Reading a minibinder interface, mutant by mutant

The starting design is a 90-residue, three-helix minibinder set against an LXG domain-containing protein from Eubacteriales, possibly a single domain of it. All structures and outcomes here are computed predictions, not measurements.

Target: MSELEQVGAKLSQALVIIREAVDLSLQIMSQGPSKAKEVTALWENFLREFLSYIKQKSRETGRNLFSAISFPRIWPR

Starting design: SSWEDEVLRLFEELERLIERLPGLSPEIRRRALRRLREQYRDIREALREARRSSSSSSSSVDAVIGVAAQALSDLASIIIYLARAMEEEG

Predicted starting complex, target first:
């Protein structure tokens, strides 16, 4: 299996888990403001850790991977 | 390809889930859906571009990483936006 095919397989596996997390998050945030706050914190921490990892890989590869990513709007306007 | 289709399907399913999500004001729901549809369009185009450049193995891996990172960041930002809206409606 090529390296690209291995990446695709890993992404497919991750998407199953992410769909479950999204479904649960939508259900939990609807239970009230305290639960919504907990969901917010979990996803903010997840996104922070993920972007920190991408920043590290951008330095290691010499590529600006952040230039291809829209900055997420975490706060409502 | 399977993962690309699954990403697009996830955004399509999220659109339907947001349309039915209770507890959102009509304004928050409209803004979330507009943002999601823009993200979907951008991701679909990015996947199309990544496929065109996949003839080089090293370039293909970088393109896949970039699209996957964009999709995950976009997904997380929508969930955070909705959760903060519900946190504030308290």
């Amino acid at each position: 299996m090529s390296e690209l095919e291995q990446v695709g397989a890993k992404l497919s596996q991750a998407l199953v888990i992410i769909r479950e997390a999204v479904d649960l998050s939508l259900q939990i945030m609807s239970q009230g403001p305290s639960k919504a706050k907990e969901v917010t914190a979990l996803w903010e921490n997840f996104l922070r850790e993920f972007l920190s990892y991408i920043k590290q890989k951008s330095r290691e590869t010499g590529r600006n991977l952040f230039s291809a990513i829209s900055f997420p709007r975490i706060w409502p306007r | 390809s399977s993962w690309e289709d699954e990403v697009l399907r996830l955004f399509e399913e999220l659109e339907r889930l947001i349309e039915r999500l209770p507890g959102l004001s009509p304004e928050i729901r409209r803004r979330a859906l507009r943002r999601l549809r823009e993200q979907y369009r951008d991701i679909r185009e990015a996947l199309r571009e990544a496929r065109r450049s996949s003839s080089s193995s090293s370039s293909s891996v970088d393109a896949v990483i970039g699209v996957a990172a964009q999709a995950l960041s976009d997904l997380a930002s929508i969930i955070i936006y909705l959760a903060r809206a519900m946190e504030e409606e308290g």

The binder's third helix lies along a hydrophobic stretch of the target that includes Trp43, Phe46, Leu47 and Phe50, with salt bridges to target Arg63 and Glu44 toward either end. Its first helix follows the target from Gly8 to Leu26. Mutations are always in the binder, and each mutant is built on and compared with the working design, the best so far.

Problem: Predict how Tyr81Ser with Arg84Asn affects complex formation.

Solution: It is predicted to be strongly disfavoured, with no reliable binding arrangement. In helix 3, Tyr81 rests on target Pro76, while Arg84 meets target Thr40 and Trp75 and pairs with Glu44. Both replacements are shorter and asparagine is uncharged, so either could be responsible.

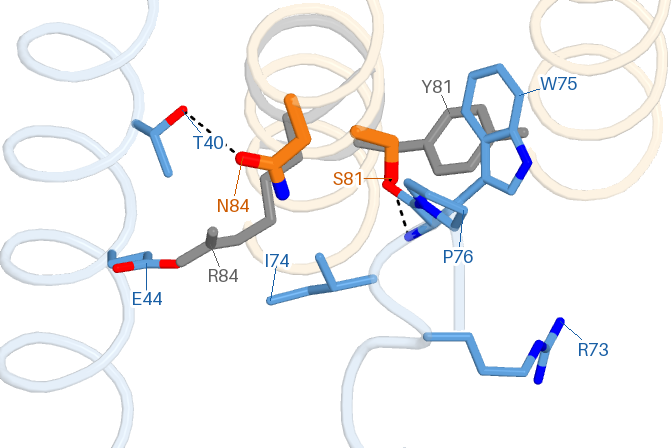
Tyr81Ser and Arg84Asn near target Thr40, Glu44, Trp75 and Pro76, with old side chains gray, new ones orange and target residues blue. The close-ups each come from a single predicted structure, whose polar contacts are dashed; the discussion ignores those that don't recur across predictions.

Problem: Is Leu14Lys with Asp74Glu an improvement on the working design?

Solution: No, it is predicted to be a large step backward, leaving the complex uncertain. Leu14 in helix 1 only grazes target Val22 and Leu26, and Asp74 in helix 3 has no lasting target contact. These sparse contacts do not explain the result.

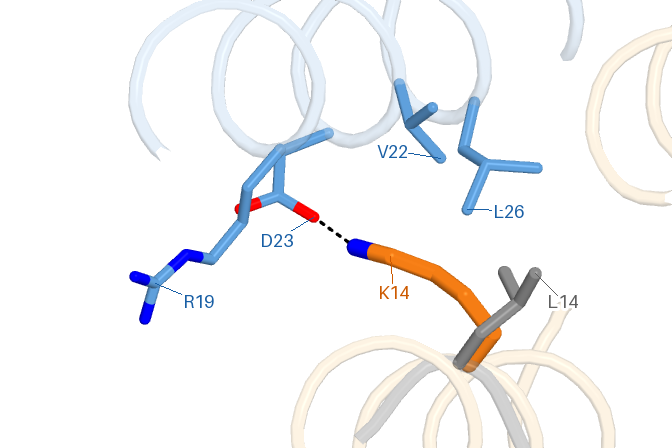
Leu14Lys near target Arg19, Val22, Asp23 and Leu26.

Problem: Would I regret ordering Gln70Ala with Ala76Pro?

Solution: Probably; predicted binding is far worse, and no credible complex emerges. Gln70 just brushes target Ala68 and Ile69, but Ala76 sits against target Trp43 and Leu47. Proline breaks helical hydrogen bonding, making it the likelier culprit in the middle of helix 3.

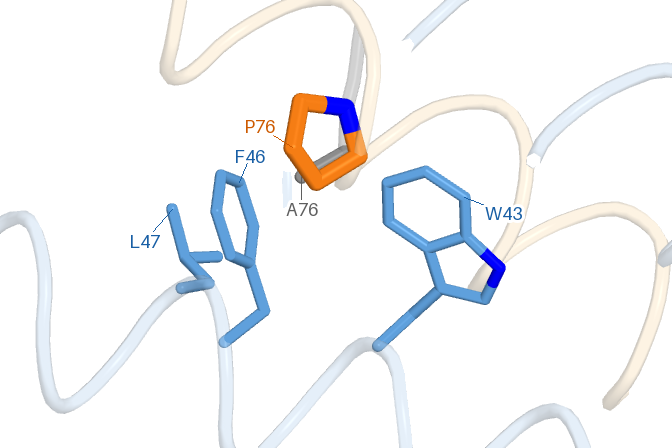
Ala76Pro beside target Trp43, Phe46 and Leu47.

Problem: What would you anticipate from Glu13Ala with Ala83Gly?

Solution: Essentially no change in predicted binding. Helix 1 loses Glu13's salt bridge to target Arg19, and in helix 3 glycine only skims the patch around target Met29 and Thr40 where alanine nestled. New contacts elsewhere, including binder Glu6 with target Leu15, may compensate.

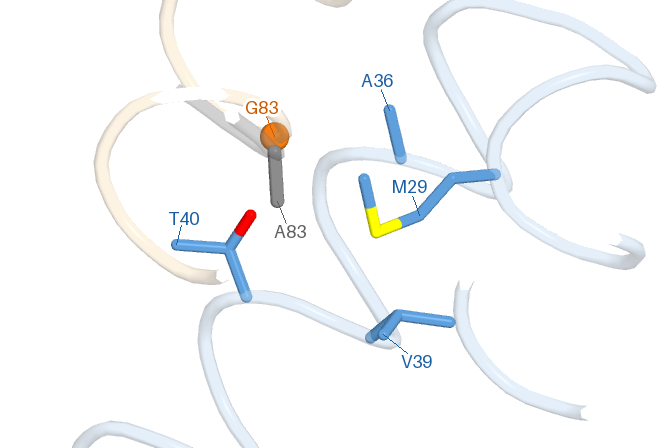
Ala83Gly beside target Met29, Ala36, Val39 and Thr40.

Problem: Predict the effect of Gln70His with Leu72Ile on complex formation.

Solution: It is predicted to be favoured, and this becomes the working design. In helix 3, His70 hydrogen-bonds to the backbone of target Ala68 and lies against Ile69, both of which glutamine only brushed. Ile72 keeps leucine's contacts with target Phe46 and Phe50 and adds Ile18. Either closer fit could supply the gain.

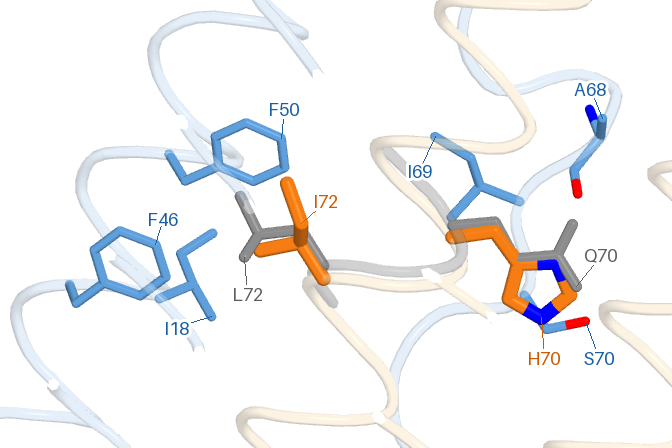
Gln70His and Leu72Ile among target Ile18, Phe46, Phe50, Ala68 and Ile69.

Problem: Does Val64Ala improve on the working design?

Solution: No, the prediction is a step backward. Early in helix 3, valine lightly touches target Leu4, Val7 and Leu11, whereas alanine falls short. Binder Leu75 also loses target Val22. Even light hydrophobic contact seems useful here.

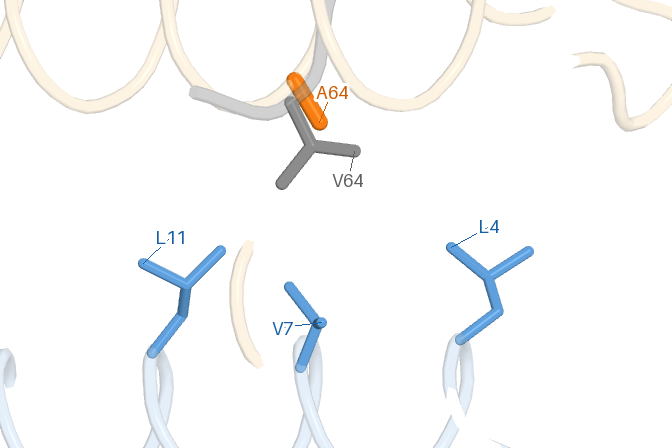
Val64Ala near target Leu4, Val7 and Leu11.

Problem: Is Ala68Ile with Met86Gln an order I would regret?

Solution: Probably; predicted binding gets worse. Both helix 3 positions keep their target partners, Leu11 for residue 68 and Met29 for residue 86, but binder Trp3 loses its packing against target Ser12. Isoleucine may crowd its site, or polar glutamine may suit Met29 poorly.

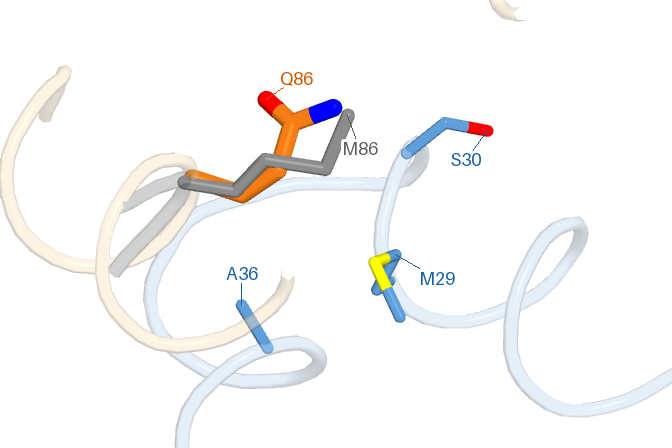
Met86Gln beside target Met29, Ser30 and Ala36.

Problem: If you tried Val7Ile with Arg35Thr, what would you expect?

Solution: Predicted binding stays about the same. Residue 7 in helix 1 still meets target Leu15, and residue 35 in helix 2 still meets target Trp75. Threonine removes a positive charge near target Arg73, which now pairs with binder Asp42, but no net benefit follows.

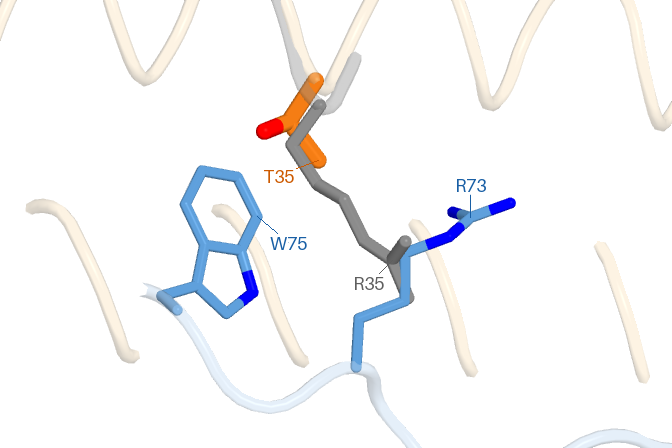
Arg35Thr near target Arg73 and Trp75.

Problem: Predict what Gln39Trp with Ile80Thr does to complex formation.

Solution: It is predicted to be heavily disfavoured, with no dependable placement of the binder. Gln39 in helix 2 merely grazes target Trp75, while Ile80 in helix 3 presses against target Trp43 and Glu44. Threonine offers less hydrophobic surface, though the bulky new tryptophan could also interfere.

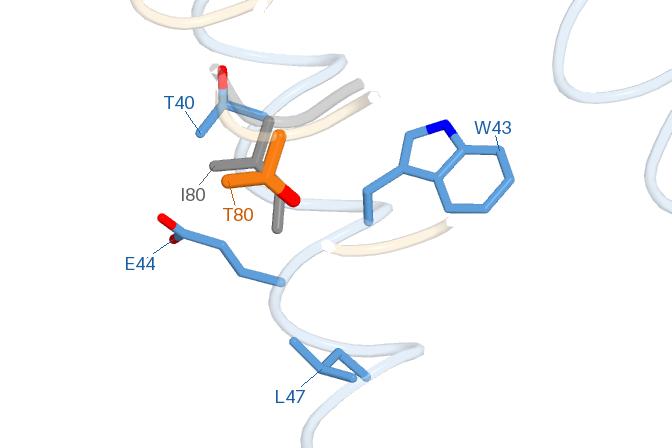
Ile80Thr beside target Thr40, Trp43, Glu44 and Leu47.

Problem: Is the Ala32Leu mutant an improvement?

Solution: No, it is predicted to bind less well. In helix 2, alanine lightly touches target Trp75, yet the larger leucine makes no consistent contact. Binder Leu21 loses target Leu26 and binder Glu88 loses its salt bridge to target Arg77, suggesting that the bulk shifts the fit.

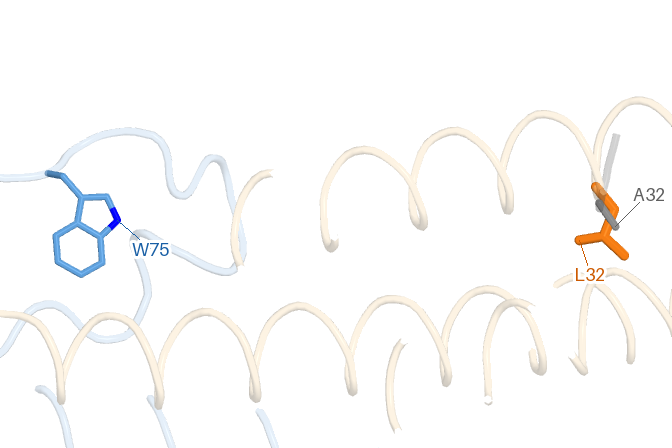
Ala32Leu near target Trp75.

Problem: Would I regret ordering Trp3Thr with Val61Tyr?

Solution: Probably; predicted binding falls sharply, and the model cannot settle on a complex. Trp3 opens helix 1 and covers target Gly8, Leu11 and Ser12, while Val61 in helix 3 skims target Leu4. Threonine may leave that surface bare, or tyrosine may be too large.

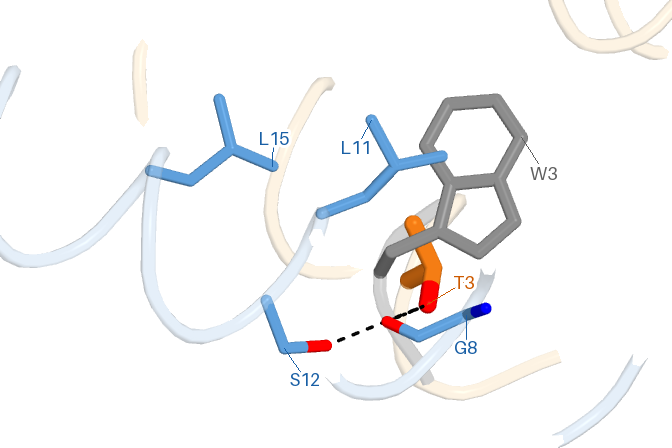
Trp3Thr beside target Gly8, Leu11, Ser12 and Leu15.

Problem: What do you anticipate for Trp3His with Asp74Asn?

Solution: A steep predicted decline, without a trustworthy complex. Asp74 only brushes target Ser70, whereas Trp3 spans the Gly8 patch. Glycine leaves room for a broad ring, which smaller, more polar histidine may fill poorly. Trp3 is never changed alone, however, and the earlier Asp74 mutant also fared badly.

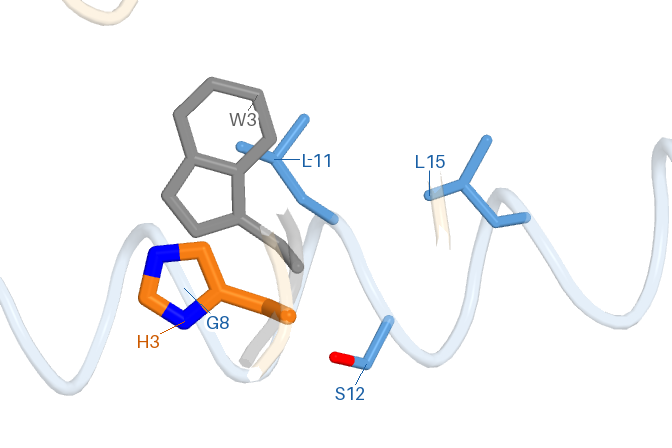
Trp3His beside target Gly8, Leu11, Ser12 and Leu15.

Problem: Predict complex formation after Leu82Trp with Arg84Tyr.

Solution: It is predicted to be strongly disfavoured, and the binder's position becomes uncertain. Late in helix 3, Leu82 lies at the edge of target Leu26 and Met29, where tryptophan may not fit. Tyrosine, like asparagine earlier, cannot replace Arg84's salt bridge to target Glu44, a plausible shared cause.

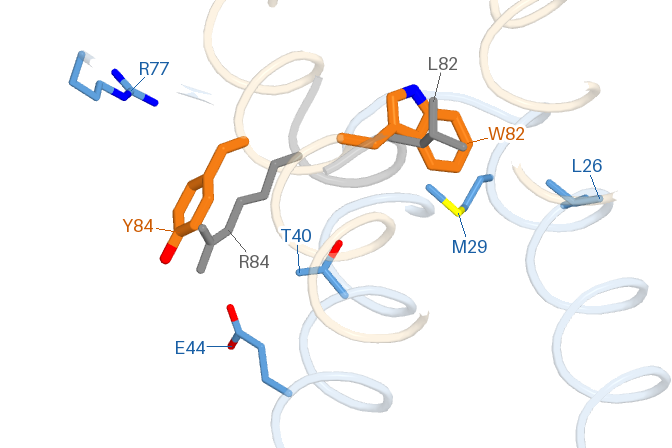
Leu82Trp and Arg84Tyr near target Leu26, Met29, Thr40 and Glu44.

Problem: Is Ile80Glu an advance on the working design?

Solution: No, it is a major predicted setback, yielding no convincing complex. This mutation alone puts a negative charge where isoleucine met target Trp43 and the negatively charged Glu44. Together with the threonine mutant, it suggests that position 80 needs a hydrophobic side chain.

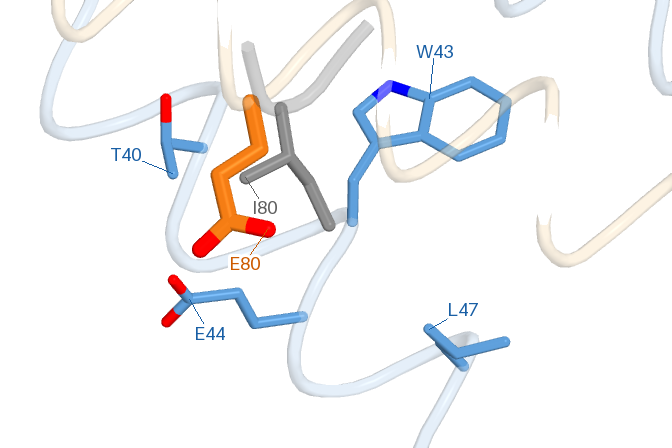
Ile80Glu beside target Thr40, Trp43, Glu44 and Leu47.

Problem: Is Leu17Val with Arg35Leu something I would regret ordering?

Solution: Probably; predicted binding weakens. In helix 1, the shorter Val17 scarcely reaches target Leu26, which leucine contacted well. Leu35 trades target Trp75 for Arg73, and binder Ile78 loses Trp75 too. Either loosened patch could account for the decline.

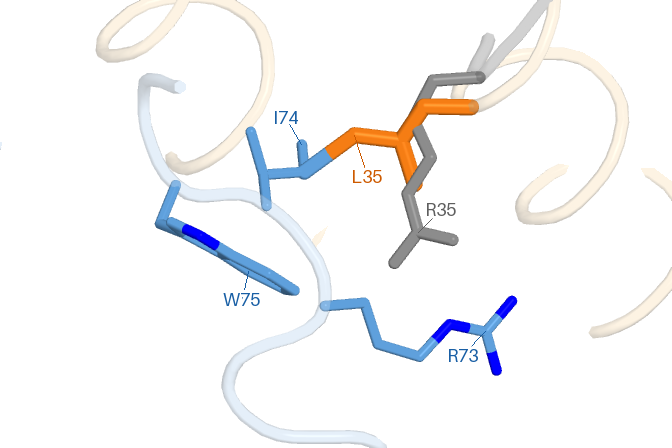
Arg35Leu near target Arg73, Ile74 and Trp75.

Problem: If you tried Leu17Lys, what would you anticipate?

Solution: A predicted improvement, which is carried forward. Lysine's long hydrocarbon stem preserves the contact with target Leu26, while its charged tip adds a salt bridge to target Asp23. The site appears to reward reach, which valine lacked, combined with complementary charge.

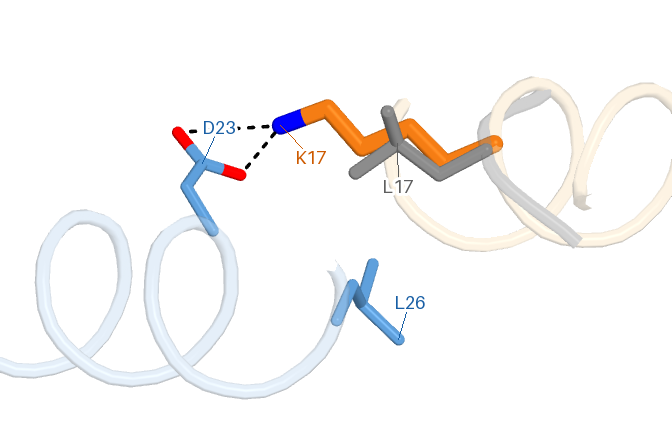
Leu17Lys beside target Asp23 and Leu26.

Problem: Predict how Leu10Ser with Ala69Val affects complex formation.

Solution: It is predicted to be favoured, and both mutations join the working design. In helix 1, Ser10 stays against target Arg19 and adds a hydrogen bond that leucine could not make; binder Glu6 and Arg9 also gain contact with Arg19. In helix 3, Val69 keeps target Phe50 and Ile54 and exchanges Ile69 for Phe66, perhaps filling that hydrophobic pocket better. Their contributions cannot be separated.

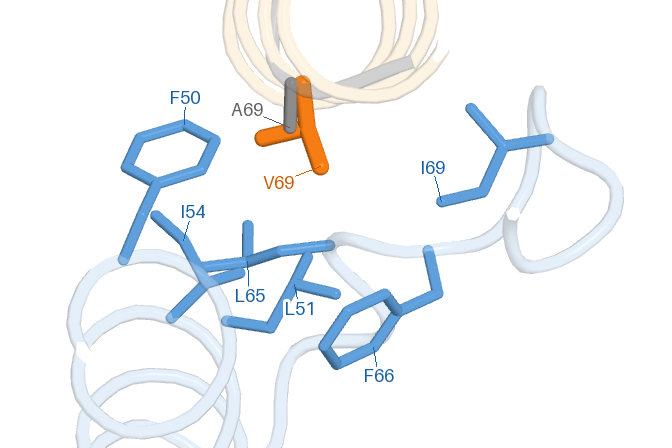
Ala69Val among target Phe50, Ile54, Phe66 and Ile69.

Problem: Does Ser58Gln with Met86Leu improve on the working design?

Solution: No, it is predicted to be on par and is not kept. In helix 3, Gln58 hydrogen-bonds to target Arg63, which serine hardly reached, and Leu86 retains target Met29. Binder Arg31 loses its hydrogen bond to the backbone of target Arg77, possibly offsetting any gain.

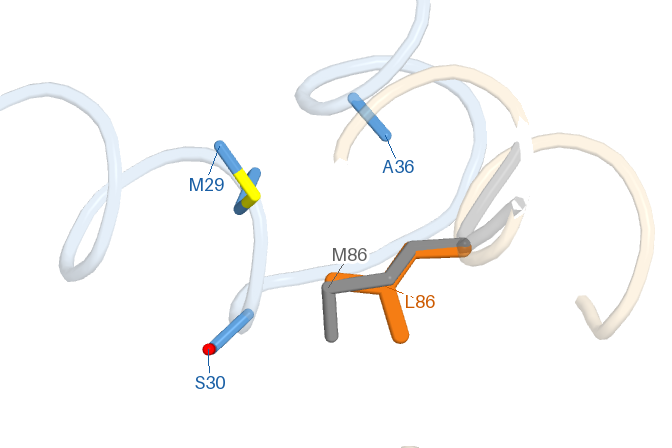
Met86Leu beside target Met29, Ser30 and Ala36.

The best design carries Leu10Ser, Leu17Lys, Ala69Val, Gln70His and Leu72Ile. It is predicted to bind far better than the start, with a confidently modelled interface.

Final design: SSWEDEVLRSFEELERKIERLPGLSPEIRRRALRRLREQYRDIREALREARRSSSSSSSSVDAVIGVAVHAISDLASIIIYLARAMEEEG

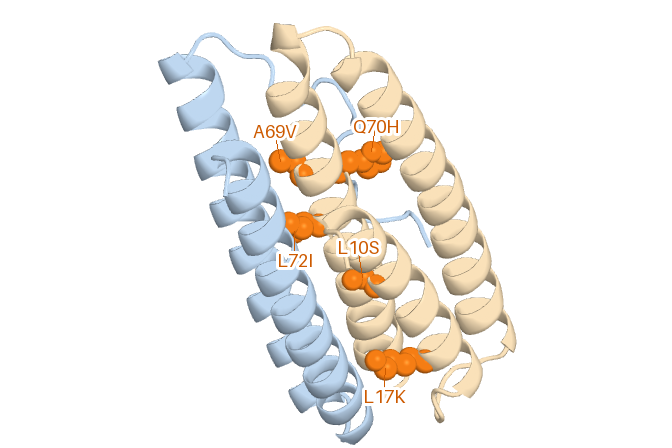
The whole final complex, with the target pale blue, the binder pale orange and side chains that differ from the start as orange spheres.

Against this target, the predictions favour an unbroken third helix with a hydrophobic face: binder Val69 and Ile72 against target Phe50 and its neighbours, and Ala76 and Ile80 against target Trp43. Single mutations support keeping valine at 64, isoleucine at 80 and a small residue at 32.

Around that face, they favour polar groups with matching partners. The clearest case is binder Lys17, reaching target Asp23 across Leu26. Paired mutations lend less direct support to binder Ser10 at target Arg19, His70 at the backbone of target Ala68, Arg84 at target Glu44, and the broad ring of Trp3 over target Gly8.

They argue against negative charge at binder position 80, a shorter side chain at 64, added bulk at 32 and, less certainly, proline at 76. An extra hydrogen bond or salt bridge does not always raise predicted binding, so judge each alongside the contacts lost elsewhere.